Engineer: The target is the SPOR domain-containing protein from Ferrovum myxofaciens, and the binder is a 73-residue miniprotein.
Target sequence: MNENIGESAASISVMLAILGVSESEYIRTQELAFAVLRENGTKCKFIRTAIERDPDDSNVYVQMGVFASSSKVIKMECELAVRLNDALCDWHADKLIFAFTPL
Starting binder sequence: MTKDEKIKKFVDDLIAELIKKHKVELNEKQKKIVRKALINAAKYLFDTPGMSDEEVKEELEKAFKELVKILKS

Predicted starting complex, target first:
Amino acid sequence: MNENIGESAASISVMLAILGVSESEYIRTQELAFAVLRENGTKCKFIRTAIERDPDDSNVYVQMGVFASSSKVIKMECELAVRLNDALCDWHADKLIFAFTPL
Amino acid sequence: MTKDEKIKKFVDDLIAELIKKHKVELNEKQKKIVRKALINAAKYLFDTPGMSDEEVKEELEKAFKELVKILKS
């Protein structure tokens, strides 16, 4: 029943370790994602954290609902990508994803 | 083929098309950033009622150009 809503904290921690994503990288990514949300003045809500188990492309996926249009959400995703690229030399863009979803 | 696999293929094909069309050079890290951002955007664009594949391509092209501009600056 609960398996479709999100993953346990332990499963997420194990997957991040397997993927080579450090705790400091996770925390910094989260901080930058919240900074983008705050600076755009958008209302948001946490939706879920999931593990995408694709043989070629496994990742940890953090989904944040954002009360904004699709085009604004796309712009915010671009802003987050820039901040992560600037702040993290070895950012794991394909392993840890903070995704904004228009609500 | 699953929905996620269809979306990934659609985005991969589109990125290849857009790189050729706009004559853009991206290193491997930049390609990963662009791919991941466009896959995420495509997931919710395809779930938007009344949006055609062509409209999805148009929105993803806008996002691609914005990302390339940011990554090259």

Analyst: Every structure and outcome here is a computer model's opinion of the interface; nothing has been measured at the bench.

Engineer: First mutant: p.Lys8Asn. Lys8 sits on the binder's helix 1 and forms a salt bridge with target Asp57. What is the expected affinity change?

Analyst: A decrease, by prediction, so the starting design stays the parent. The model no longer places the binder with confidence, so Asn8 has no contacts to read. Asn carries no charge and cannot keep the salt bridge, but that alone doesn't explain losing the whole pose.

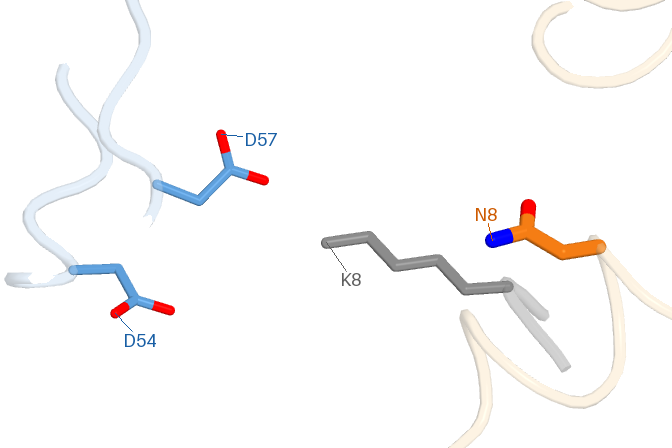
Close-up of p.Lys8Asn with target residues Asp54 and Asp57, the old side chain in gray, the new one in orange and the target's residues in blue. Here and below, any dashes link polar atoms that lie close in one sampled model; some don't hold up in repeat predictions, and the text doesn't count them.

Engineer: Next is p.Asn40Tyr, on helix 2 of the binder. Asn40 makes only light contact with target Glu77, Ile97 and Ala99. How would you characterise the binding outcome?

Analyst: Impaired binding, as predicted, and the parent is unchanged. Again the modelled pose is too uncertain to assign contacts to Tyr40. Tyr is much bulkier than Asn, so crowding is a likely reason.

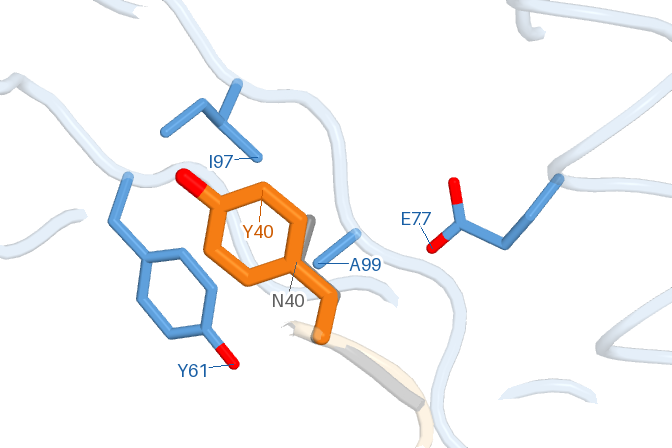
Close-up of p.Asn40Tyr with target residues Tyr61, Glu77, Ile97 and Ala99.

Engineer: Does p.Glu66Arg do anything to binding at all? Glu66 is on helix 3 and just grazes target Lys75.

Analyst: Not really; it's predicted to be neutral, and the parent stays. Arg66 now lies against target Cys78, while binder Lys8 loses its salt bridge with target Asp57. The gain and the loss may offset each other, though the contacts can't prove it.

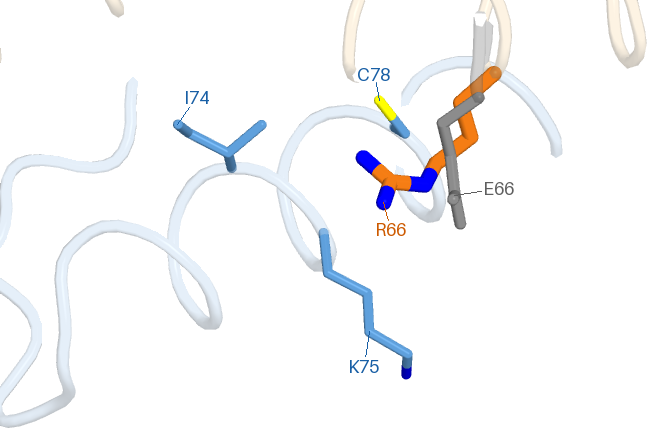
Close-up of p.Glu66Arg with target residues Ile74, Lys75 and Cys78.

Engineer: Would p.Ala63Asn hurt how this binder sticks to the target? Ala63, also on helix 3, packs against target Ile74.

Analyst: Yes, it's predicted to hurt, so the change is not kept. No reliable pose comes back for this mutant. Asn is larger and more polar than Ala, which probably suits a spot beside a greasy Ile poorly.

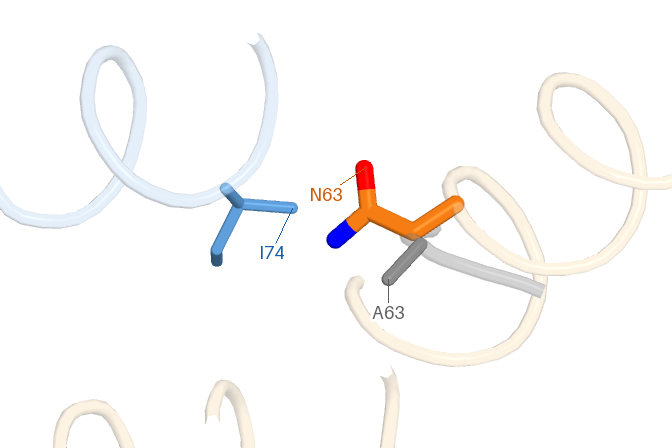
Close-up of p.Ala63Asn with target residue Ile74.

Engineer: What is the expected affinity change for p.Ala37Val? Ala37 is on helix 2 and lightly touches target Glu77.

Analyst: An increase, by prediction, and this mutant becomes the parent. Val37 reaches target Cys78 and Ala81 as well as Glu77, all lightly. The Lys8 salt bridge with target Asp57 drops out of the model, yet the design still ranks higher. The likely reason is the extra nonpolar surface of Val.

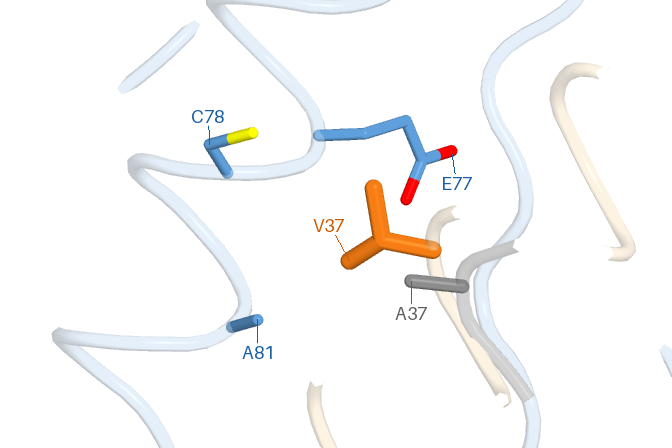
Close-up of p.Ala37Val with target residues Glu77, Cys78 and Ala81.

Engineer: On the Val37 parent, take p.Lys29Asn. Lys29 is on helix 2, in slight contact with target Asn85, Leu88 and Cys89. What is the binding outcome?

Analyst: Unchanged binding, as predicted, and the parent stays. Asn29 keeps only the light touch on target Asn85. The shorter side chain reaches less, but the contacts it gives up were weak to begin with.

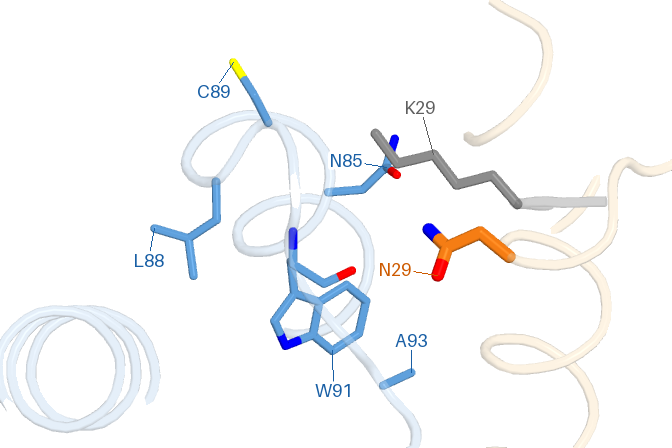
Close-up of p.Lys29Asn with target residues Asn85, Leu88, Cys89, Trp91 and Ala93.

Engineer: Does p.Tyr44Met do anything to binding? Tyr44, on helix 2, packs against target Ser70, Val73, Ile74 and Pro102.

Analyst: Yes, it's predicted to weaken it, and Tyr44 remains in the parent. Met44 still packs on target Val73, Ile74 and Pro102 but loses Ser70. Met is greasy but not aromatic, so the missing ring is the probable cost.

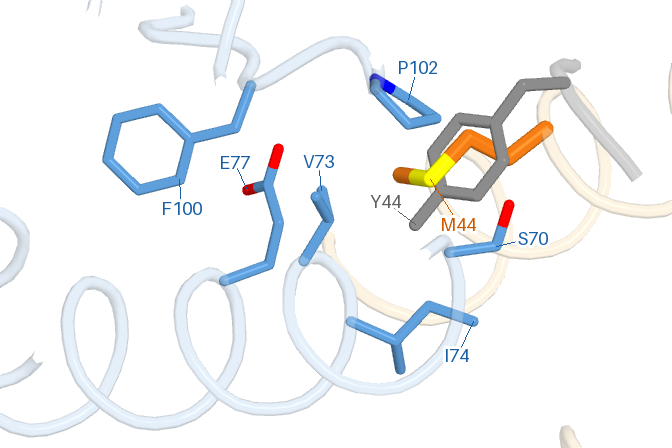
Close-up of p.Tyr44Met with target residues Ser70, Val73, Ile74, Glu77, Phe100 and Pro102.

Engineer: Same position, same parent, but p.Tyr44Gly. Would that hurt?

Analyst: Yes, a loss of binding is predicted, and the parent holds. Gly44 has no lasting contact with the target, and the binder shifts in the model. Lys8 regains its salt bridge with target Asp57, but Glu5 comes near target Asp54, which is also negative, and Lys36 no longer packs on target Ile97. Gly has no side chain to fill the space Tyr44 occupied, which likely explains the result.

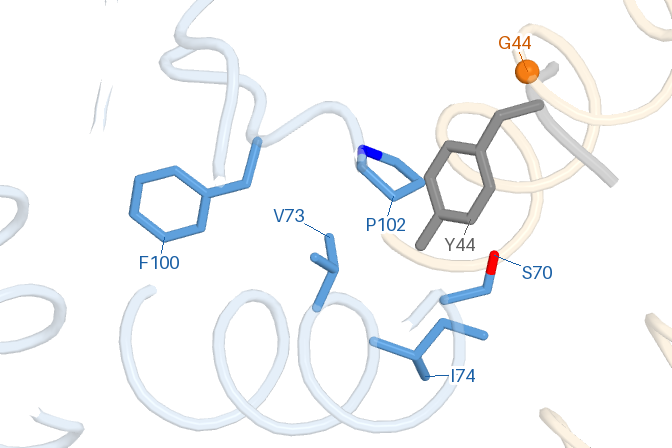
Close-up of p.Tyr44Gly with target residues Ser70, Val73, Ile74, Phe100 and Pro102.

Engineer: Let's retry p.Asn40Tyr, now on the Val37 parent. Here the Asn40 side chain hydrogen-bonds to target Glu77 and to the backbone of target Phe100. What is the expected affinity change?

Analyst: A large decrease, by prediction, so Asn40 stays. The model again finds no dependable pose. Bulk remains the likely problem, and this time there are also two hydrogen bonds to lose.

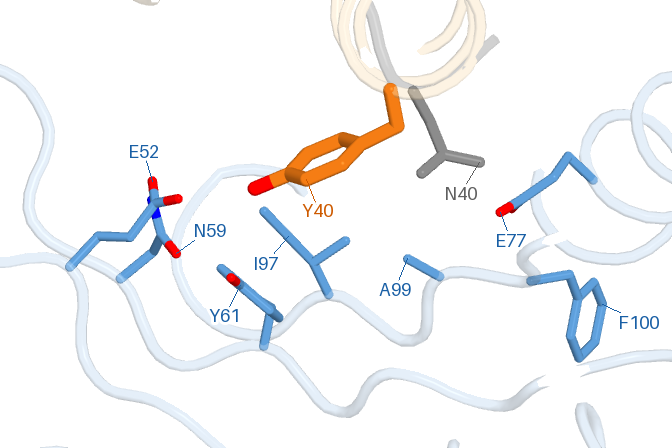
Close-up of p.Asn40Tyr on the Val37 parent, with target residues Glu52, Asn59, Tyr61, Glu77, Ile97, Ala99 and Phe100.

Engineer: How about p.Ile33Thr? Ile33 is on helix 2 and packs on target Asn85 and Trp91.

Analyst: Unchanged binding is the prediction, and the parent stays. Thr33 packs on target Ala81 instead. It is smaller and more polar than Ile, yet the swap of contacts seems to come out even.

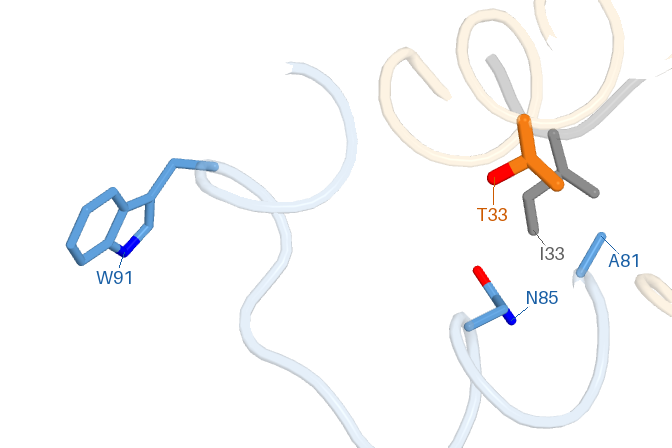
Close-up of p.Ile33Thr with target residues Ala81, Asn85 and Trp91.

Engineer: Back to position 44 with p.Tyr44Phe, which removes only the hydroxyl. Tyr44 still packs on target Ser70, Val73, Ile74 and Pro102. Does it do anything to binding at all?

Analyst: Yes, it's predicted to strengthen it by a wide margin, and Phe44 joins the parent. The listed contacts are the same four, so they don't account for the size of the gain. A plausible reason is that this mostly nonpolar patch favors a ring without a polar group.

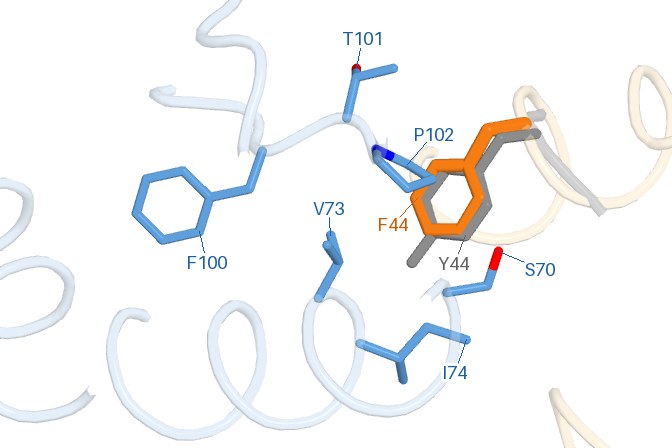
Close-up of p.Tyr44Phe with target residues Ser70, Val73, Ile74, Phe100, Thr101 and Pro102.

Engineer: On that parent, would p.Lys36Tyr hurt? Lys36 is on helix 2, packing on target Ala93 and Ile97.

Analyst: No, it should help, and the predicted gain is large. This mutant is the new parent. Tyr36 packs on target Ala81, Trp91, Ala93 and Ile97, and its side chain hydrogen-bonds to the backbone of Phe98. The pose also shifts: Lys32 trades its salt bridge with target Asp94 for a hydrogen bond to the backbone of Trp91. An aromatic side chain that can also hydrogen-bond probably suits this mixed surface.

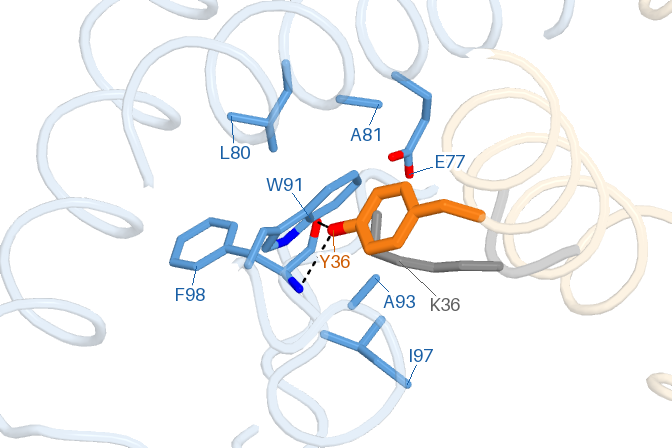
Close-up of p.Lys36Tyr with target residues Glu77, Leu80, Ala81, Trp91, Ala93, Ile97 and Phe98.

Engineer: Now p.Phe44Met. In this parent, Phe44 packs on target Ser70, Val73, Ile74, Thr101 and Pro102. What is the expected affinity change?

Analyst: A decrease, by prediction, and Phe44 is kept. Met44 holds on to target Pro102 alone. Nearby, binder Asn40 stops packing on target Ala99, and Lys43 on target Tyr61. Loss of the aromatic ring is again the likely reason.

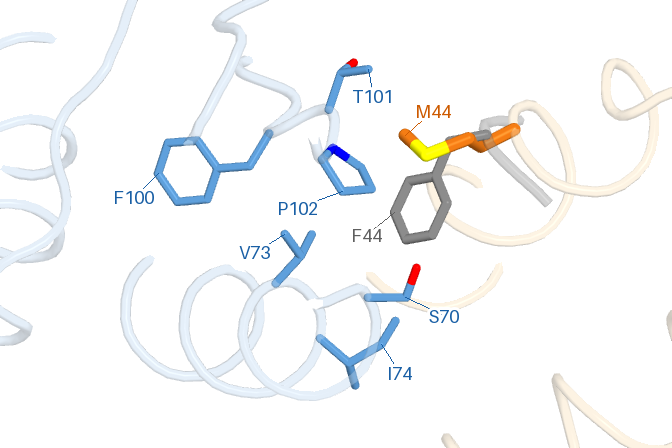
Close-up of p.Phe44Met with target residues Ser70, Val73, Ile74, Phe100, Thr101 and Pro102.

Engineer: And p.Ile33Val? Ile33 now packs on target Ala81, Val82 and Asn85. How would you characterise the outcome?

Analyst: Improved binding, as predicted, and Val33 enters the parent. Val33 keeps target Ala81 and Asn85 but gives up Val82, which binder Ile70 picks up while leaving target Cys78. A slightly smaller nonpolar side chain may fit better here, though the contacts are too evenly traded to settle it.

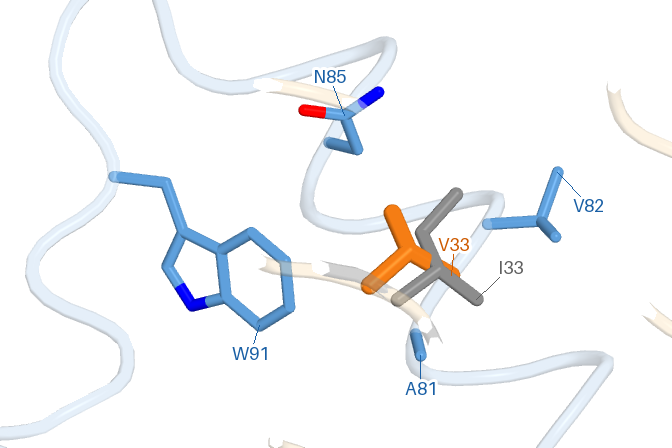
Close-up of p.Ile33Val with target residues Ala81, Val82, Asn85 and Trp91.

Engineer: Does p.Tyr36Thr do anything to binding? Tyr36 packs on target Ala81, Trp91, Ala93 and Ile97 and hydrogen-bonds to the backbone of Phe98.

Analyst: Yes, it's predicted to weaken it, so Tyr36 stays. Thr36 packs only on target Ile97, with a side-chain hydrogen bond to the backbone of Ala93. Lys8 gains a salt bridge with target Glu52, but that doesn't rescue the ranking. Thr can still hydrogen-bond, so the lost aromatic surface is the likelier cause.

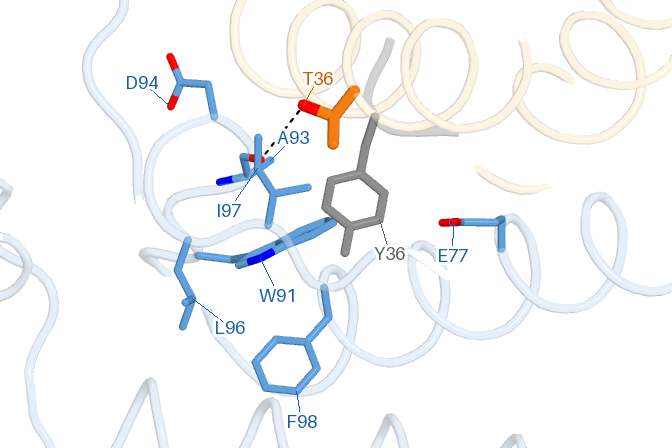
Close-up of p.Tyr36Thr with target residues Glu77, Trp91, Ala93, Asp94, Leu96, Ile97 and Phe98.

Engineer: Would p.Lys8Glu hurt? In this parent, Lys8 has its salt bridge with target Asp57.

Analyst: No, likely no real effect, according to the prediction, and the parent keeps Lys8. Glu8 sits close to target Asp57 with the same negative charge. That should be unfavorable, so the contacts don't explain the neutral result; perhaps this edge position matters little in the improved parent.

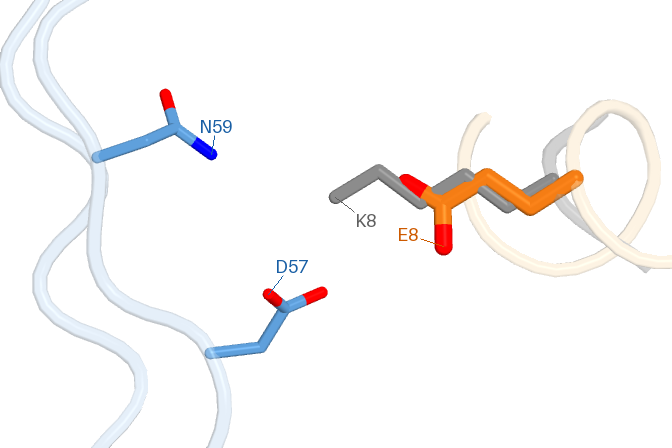
Close-up of p.Lys8Glu with target residues Asp57 and Asn59.

Engineer: Which design stands as the overall best?

Analyst: The p.Ile33Val mutant, which also carries p.Lys36Tyr, p.Ala37Val and p.Tyr44Phe. It is predicted to be far better than the start.
Final binder sequence: MTKDEKIKKFVDDLIAELIKKHKVELNEKQKKVVRYVLINAAKFLFDTPGMSDEEVKEELEKAFKELVKILKS

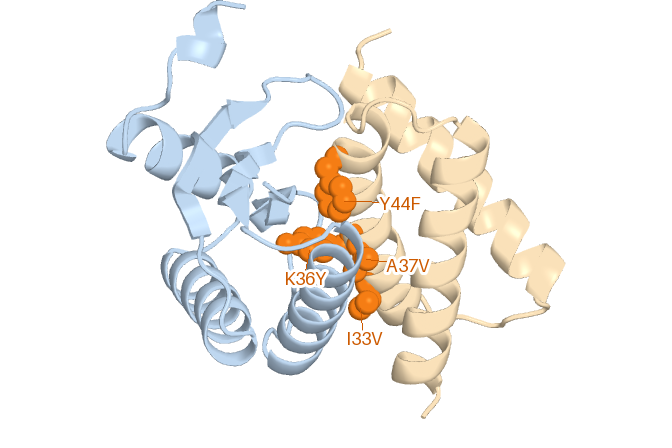
The whole final complex, with the target in pale blue, the binder in pale orange and the side chains that differ from the start as orange spheres.

Engineer: So what does this target want from a binder?

Analyst: The predictions favor a helix 2 that presents mostly nonpolar and aromatic side chains to the target's helix, from Ser70 to Asn85, and to its strand from Leu96 to Pro102. Position 44 wants an aromatic ring, with Phe well ahead of Tyr; Met and Gly both lose. Position 36 favors Tyr, which covers target Trp91, Ala93 and Ile97, over Lys or Thr. Positions 33 and 37 do best with Val, though Thr at 33 is merely neutral against Ile, and Val is the only change tried at 37.

Position 40 should stay Asn, a modest polar side chain facing target Glu77; Tyr fails there in two different parents. On helix 3, Ala63 is best left small beside target Ile74, while position 66 tolerates Arg.

The acidic target residues Glu52, Asp54 and Asp57 make positive charge a sensible choice on helix 1, but the evidence is mixed: at position 8, Asn is worse in the starting design and Glu is neutral in the final one. The things to avoid are bulk at 40, a larger polar group at 63, and anything that strips the aromatic ring from 36 or 44.